The starting design was a 78-residue helical minibinder modelled against a DUF1847 domain-containing protein from a Bacteroidia bacterium. None of the binders described here was made or assayed, and all structures and effects on binding are predictions.

Target sequence: MESEEKKIADAAAIYGYSREDLSTMEQARDAMRANEDRIAEIRAWAHNAGIKKIGIAHCAGLAKEATLVQELLSSEFDTLLAGCKVGRIKLDDLLNDGSQTLACNPIGQVKMLEKWGSQLNIVVGLCLGHDMIFNSHSHVPTTTLIVKDRKFKHNPMQALAQKQEL

Starting binder sequence: GYEEIIRENFPFLSEEALQEFMGYLSPDDLEDIKILAAADVKEKVPGASKEEQEEVYLRAYVDKLKSFYLVFEQQLAQ

Here is the predicted structure of the unmutated complex.
């Protein structure tokens, strides 16, 4: 009777899947059926999850790209852009290195989106390390749309193809 | 160098606003712009003359400056 529910829970318990994790996977599977680009997959996932508010954390250098992502989502969702220099903090205030340069502030981006009530965060081209910090502090579903790779115009598949002579 | 590029492509900025925008751009931001502009040249005009490569480089450089300016401008309006 209840053995089917117990058998399903056995696999999830072995690896530590929550009910929320399994729901995320199921809705991602459903979003894939359209065979669309990644933005369309994110939109479908968010729609099926009942999400209303989508945060976009981005590098200032990718503001145009982040704005376009926002425009593509805003017909259905409330959206907020969080640029990387939120709070205009100095790098010296974090690392005590004497620098007067403005720091990228991934925790500030998380807190801004969290205070606003974000239910899904999209990462757009945060630098290495800053994306690690953002991801570890974000408490809602978080997905990366654009990976920063300056040499290959944010297309690391191009870097791999170059190294792998085919 | 980049001060002149900003003056030429953002001529509506007051001197104070220009200096603020220059301060907004970190050394890492400027290096990012240079790397991305060089990548654009390599992709679009790898065999072209030095003059054509320099033109494509400068256009890509300015395009990236405009991305940073978009965020900077929004913060000025607040």
């Amino acid at each position: 009777m209840e053995s089917e529910e117990k058998k399903i829970a056995d696999a999830a318990a072995i690896y530590g899947y929550s009910r929320e994790d399994l729901s995320t996977m199921e809705q991602a599977r459903d979003a894939m059926r359209a065979n669309e680009d990644r933005i369309a997959e994110i939109r479908a996932w968010a729609h099926n999850a009942g999400i209303k508010k989508i945060g976009i954390a981005h590098c200032a250098g990718l503001a145009k790209e982040a704005t376009l992502v926002q425009e593509l989502l805003s017909s259905e969702f409330d959206t907020l852009l969080a640029g990387c220099k939120v709070g205009r903090i100095k790098l010296d205030d974090l690392l005590n290195d004497g620098s007067q340069t403005l720091a990228c502030n991934p925790i500030g981006q998380v807190k801004m989106l969290e205070k606003w009530g974000s239910q899904l965060n999209i990462v757009v081209g945060l630098c290495l390390g800053h994306d690690m910090i953002f991801n570890s502090h974000s408490h809602v579903p978080t997905t990366t749309l654009i990976v920063k790779d300056r040499k290959f115009k944010h297309n690391p598949m191009q870097a791999l193809a170059q190294k792998q002579e085919l | 160098g980049y001060e002149e590029i900003i003056r030429e492509n953002f001529p509506f900025l007051s001197e104070e606003a220009l200096q603020e925008f220059m301060g907004y751009l970190s050394p890492d931001d400027l290096e990012d712009i240079k790397i991305l502009a060089a990548a654009d040249v390599k992709e679009k005009v790898p065999g072209a003359s030095k003059e054509e490569q320099e033109e494509v480089y400068l256009r890509a450089y300015v395009d990236k400056l405009k991305s940073f300016y978009l965020v900077f401008e929004q913060q000025l309006a607040q």

The binder lay mainly across target loops. Its third helix faced a basic stretch, where Asp32 formed salt bridges with the target's Lys148 and Arg150, and Asp40 and Glu43 paired with the target's Lys153. Binder Ile35 and Leu36 rested against Arg150, and binder Ala39 against Lys153. The target's Lys85 was held by the binder's Asp29 and by Tyr24 from the second helix.

The fourth helix set Ser67, Phe68, Leu70 and Val71 over a patch of small target residues: Ala60, Gly61 and Ala63. Beside them, binder Asp63 paired with target Lys64, and binder Lys64 with target Glu65. Each round applied one or two swaps to the template, meaning the best design up to that point, and was judged against it.

Round 1 introduced Q74R+L76K, and the modelled interface improved. Neither binder position had made a lasting contact before. Arg74 now hydrogen-bonded to the target's His58 and lay against its Leu81, both on strands, while Lys76 stayed clear of the target. Arginine offers a long aliphatic stem and a hydrogen-bonding tip, which suits such a mixed surface. It was the likelier source of the gain, although the swaps were not tried separately. Both entered the template.

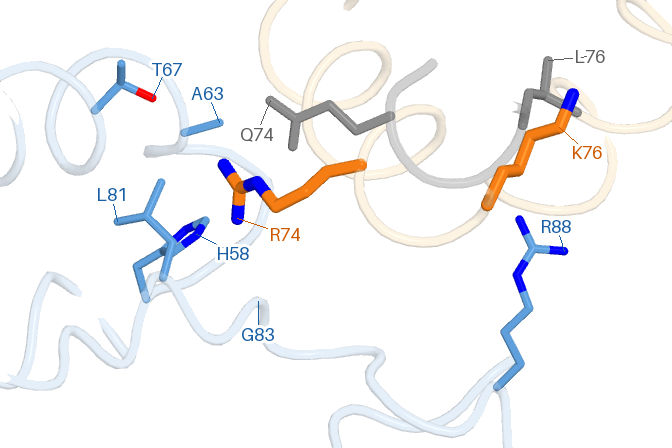
Q74R+L76K near target His58, Leu81 and Gly83, with old side chains in gray, new ones in orange and target residues in blue. Throughout, dashed lines are the polar contacts of just the one model drawn; the description keeps to bonds found in a majority of the models.

In round 2, V71Y scored far below the template. Binder Val71 had sat against the target's Ala60 and Ala63, and with tyrosine there the binder had no reliable placement. The helix passed close to the target at this point, so the ring probably had nowhere to go. Valine stayed.

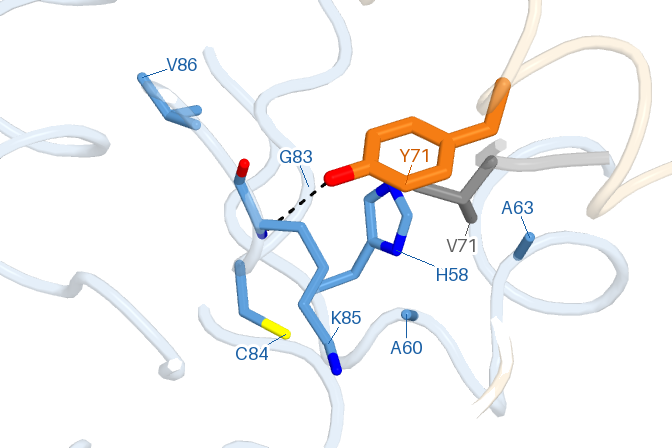
V71Y with target Ala60, Ala63, Gly83 and neighbouring residues.

Round 3 combined A39E+S67Q and left computed binding about level. Binder residue 39 shifted from the target's Lys153 to its Lys151, but the new glutamate formed no salt bridge. Binder Gln67 kept serine's contact with target Gly61, reached target Lys64 and hydrogen-bonded to the backbone of Ala63. Farther along, binder Gln75 and Gln78 bonded to the backbone of target Gly83 and Leu81 respectively, and Gln78 touched target Met112. The salt bridge from binder Lys64 to target Glu65 was lost. The added contacts brought no net benefit, and neither swap was kept.

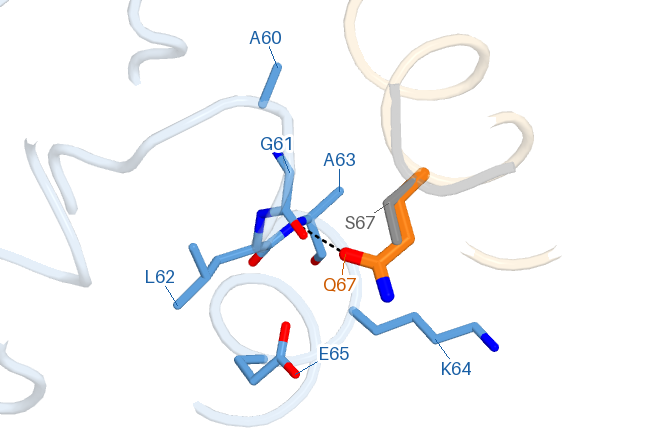
S67Q beside the target segment from Ala60 to Glu65.

The pair in round 4, I35V+Q75L, underperformed badly in silico. Binder Ile35 had leaned on the target's Arg150, while Gln75 had only grazed its Gly83, Lys85 and Val86. The variant could not be placed with confidence. Valine may have covered less of the arginine's stem, or leucine may have suited its largely polar surroundings poorly, but the two effects could not be separated. Both swaps were dropped.

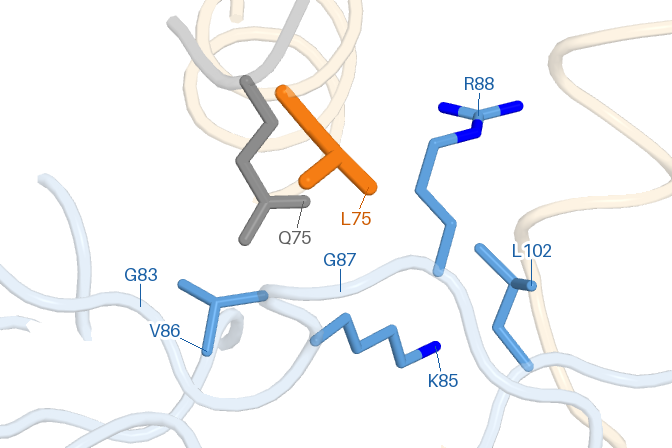
Q75L among target Gly83, Lys85, Val86 and Arg88.

With V71F in round 5, computed binding went down sharply. As with tyrosine, valine's fit against target Ala60 and Ala63 gave way to an uncertain binding mode. Phenylalanine lacks tyrosine's hydroxyl, so the shared problem appeared to be the bulk of the ring. The template was unchanged.

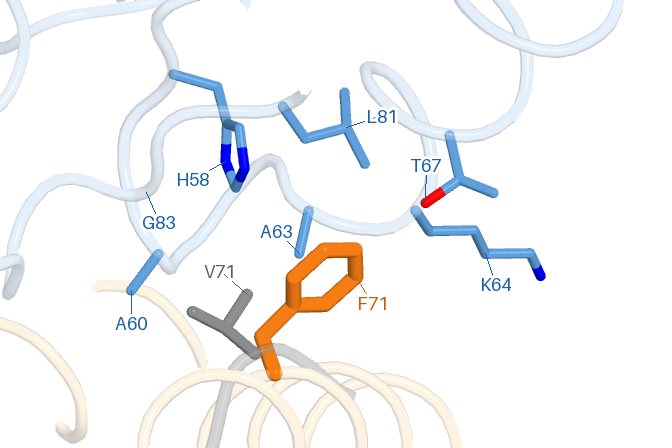
V71F with target His58, Ala60, Ala63 and the residues around them.

Round 6 tried I35A+E43L, which was expected to be a weaker binder. The swaps trimmed the side chain lying on the target's Arg150 and removed a carboxylate that had paired with its Lys153, and no dependable arrangement emerged. Either loss could have loosened the third helix. Both attempts to shorten Ile35 had now fared poorly, though each came with a second swap. Ile35 and Glu43 were retained.

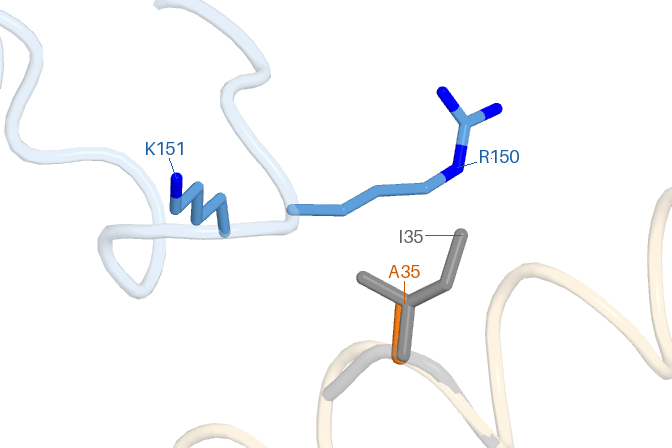
I35A next to target Arg150 and Lys151.

Q75E, in round 7, outperformed the template in silico. Where glutamine had merely brushed the target, binder Glu75 formed a salt bridge with target Arg88. The two side chains are nearly the same size, so the gain most plausibly came from the charge. Elsewhere, binder Tyr24 settled against Arg88, Pro27 against target Thr101, and Leu36 against target His154. Glu75 was carried forward.

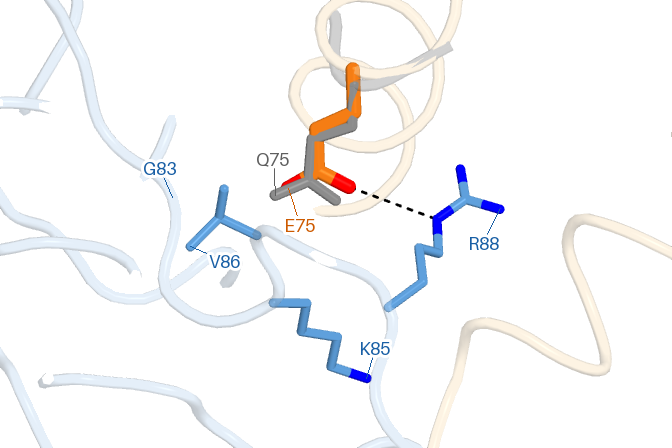
Q75E with target Gly83, Lys85, Val86 and Arg88.

Round 8 changed the same position with E75P, and the modelled interface deteriorated severely. The salt bridge to target Arg88 disappeared, and proline found no steady partner. Binder Tyr24 gave up its packing and hydrogen bond with target Lys85 for a backbone-to-backbone bond with target Leu102, and binder Pro27 left target Thr101. New contacts from binder Val71 to target Lys85 and from binder Gln78 to target Met112 did not compensate. Proline lacks the amide hydrogen that helices rely on, so it may have distorted the fourth helix as well as removing the charge. Glu75 remained.

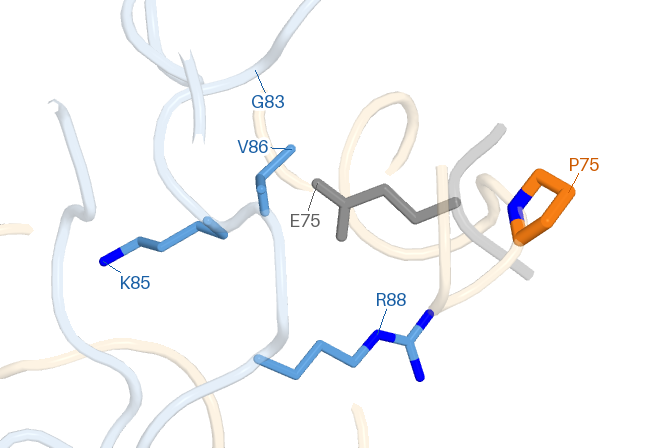
E75P alongside target Gly83, Lys85, Val86 and Arg88.

In round 9, D29Y+F72Q was expected to be a much weaker binder. Binder Asp29 had paired with the target's Lys85, and Phe72 had lain against its Arg88. Without them, the position of the binder became uncertain. Tyrosine cannot supply aspartate's charge, and glutamine lacks the flat aromatic face that fits well against arginine. Either could account for the drop, and the pair was discarded.

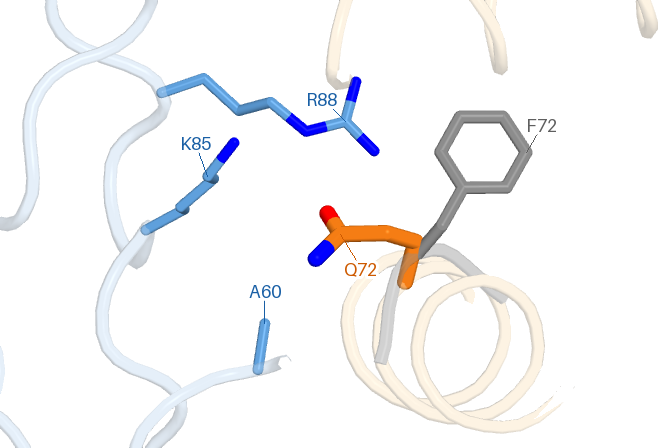
F72Q, with the variant laid onto the earlier design's pose, near target Ala60, Lys85 and Arg88.

Round 10 made the swap V71A, and computed binding went up. Binder Ala71 still touched target Ala60 but no longer reached Ala63. Around it, binder Tyr24 gained contact with Ala60, binder Leu36 met target Lys153, and binder Ser67 exchanged simple packing on target Gly61 for a hydrogen bond to its backbone. The smaller side chain probably let the binder seat more closely, and alanine also favors a helix more than valine does. Ala71 joined the template.

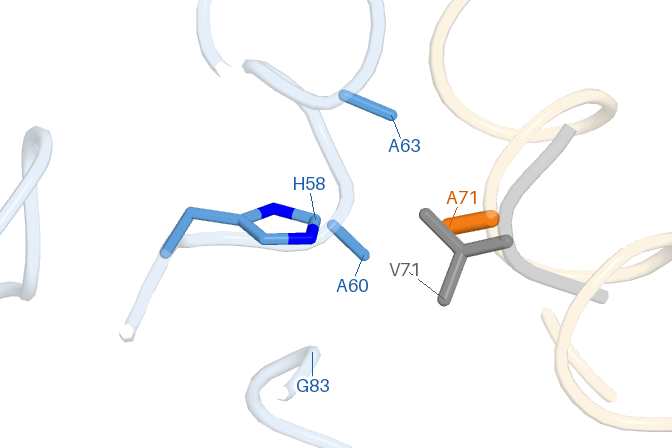
V71A with target His58, Ala60, Ala63 and Gly83.

The single swap of round 11, D32Q, scored far below the template. Binder Asp32 had bridged the target's Lys148 and Arg150, and the glutamine variant had no well-defined position on the target. A longer, neutral side chain can still hydrogen-bond but cannot offset the neighbouring positive charges. This suggested that Asp32 was an anchor for the third helix, and it was kept.

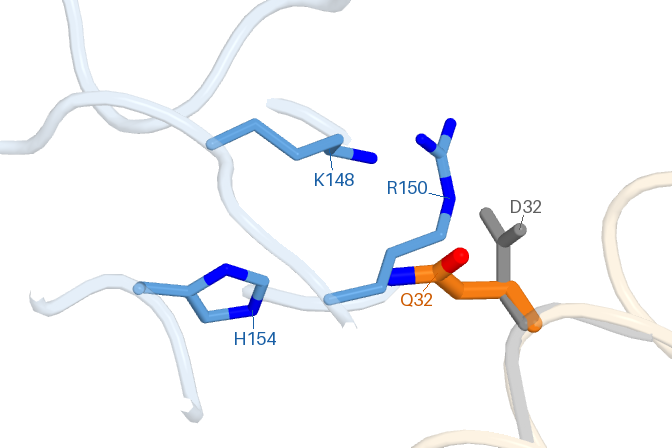
D32Q, with the variant laid onto the earlier design's pose, near target Lys148, Arg150 and His154.

Round 12 tested E73Q, and the modelled interface was essentially unchanged. Neither glutamate nor glutamine at binder position 73 engaged the target consistently. The contrast with Asp32 suggested that an acidic residue mattered where it had a partner, and that the binder's net charge counted for less. The template kept Glu73.

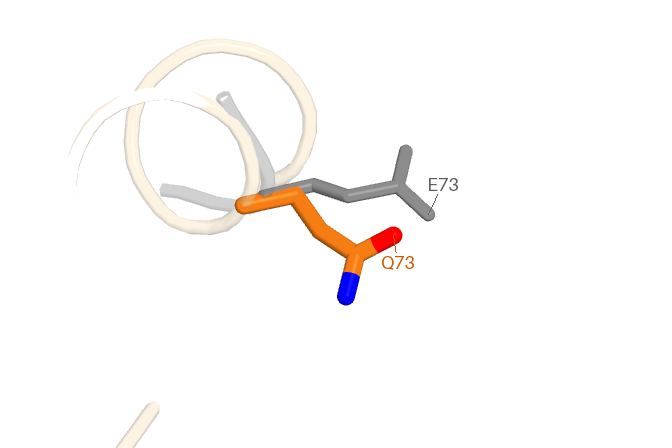
E73Q, with no target residue close enough to be drawn.

A71L followed in round 13 and underperformed by a wide margin in silico. Leucine kept alanine's contact with target Ala60 and added one with target Gly83, and binder Lys64 regained its salt bridge to target Glu65. However, binder Tyr24 came away from Ala60, Pro27 from target Thr101, and Leu36 from target Lys153. The larger side chain seemed to prop the binder away from its other contacts, in keeping with the results for the aromatic rings. Alanine stayed.

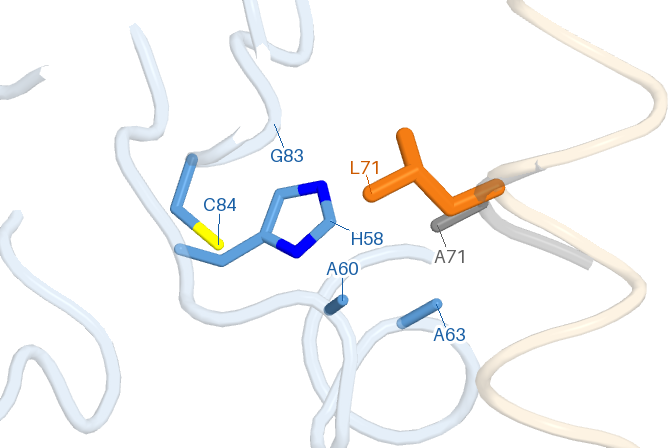
A71L with target His58, Ala60, Ala63, Gly83 and Cys84.

Round 14 paired Y24K+E75R, and computed binding fell steeply. Binder Tyr24 had nestled among the target's Ala60, Lys85 and Arg88, hydrogen-bonding to the backbone of Lys85, while Glu75 had paired with Arg88. No convincing complex was found for the variant. Both swaps put positive charge beside basic target residues, so repulsion was a likely cause, along with the loss of the ring and the salt bridge. The share of each swap was unknown, and neither was adopted.

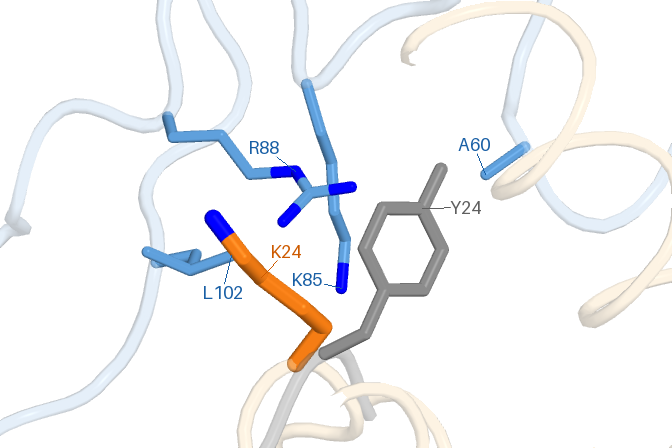
Y24K, with the variant laid onto the earlier design's pose, near target Ala60, Lys85, Arg88 and Leu102.

In round 15, R74K scored below the template. Binder Lys74 still lay on the target's Leu81 but lacked arginine's hydrogen bond to His58. Since the charge was preserved, the reach and hydrogen-bonding geometry of the guanidinium group appeared to be what mattered. Arg74 was retained.

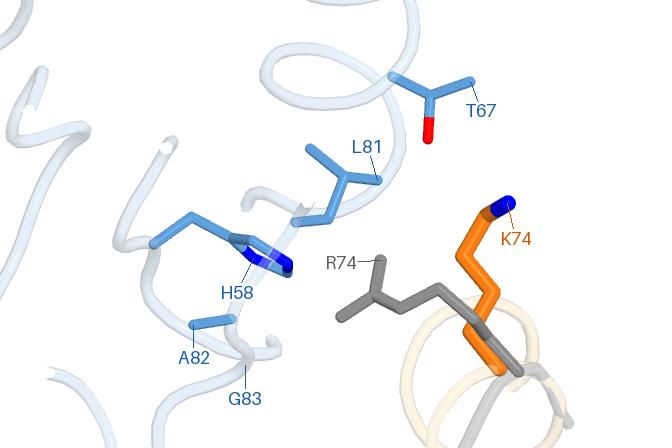
R74K with target His58, Thr67, Leu81, Ala82 and Gly83.

The best design overall was the template from round 10, carrying V71A+Q74R+Q75E+L76K. It had a confidently modelled interface and was expected to be a much stronger binder than the starting design.

Final binder sequence: GYEEIIRENFPFLSEEALQEFMGYLSPDDLEDIKILAAADVKEKVPGASKEEQEEVYLRAYVDKLKSFYLAFEREKAQ

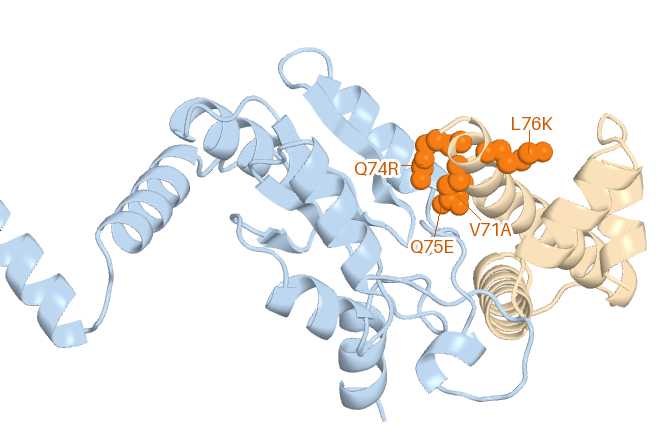
The whole final complex, with the target in pale blue, the binder in pale orange and the side chains that differ from the start as orange spheres.

Taken together, the predictions favored acidic side chains placed directly against the target's basic loops. The clearest cases were binder Asp32 at target Lys148 and Arg150, and binder Glu75 at target Arg88. Binder Asp29 at target Lys85, and Asp40 and Glu43 at target Lys153, followed the same pattern, though none was changed alone. The preferred design also covered these long target side chains with nonpolar surface, using Tyr24 on Lys85 and Arg88, Phe72 on Arg88, and Ile35 and Leu36 on Arg150. The support for those residues came only from the modelled contacts and, for some, from paired swaps.

Over the target's Ala60 patch, the predictions favored a close-lying helix with a very small residue at binder position 71, where alanine outperformed valine. At binder position 74 they favored arginine over lysine for reaching target His58 while resting on Leu81. The changes to avoid were leucine or an aromatic ring at 71, loss of the acid at 32, proline at 75 and, on less direct evidence, positive charge facing target Lys85 and Arg88.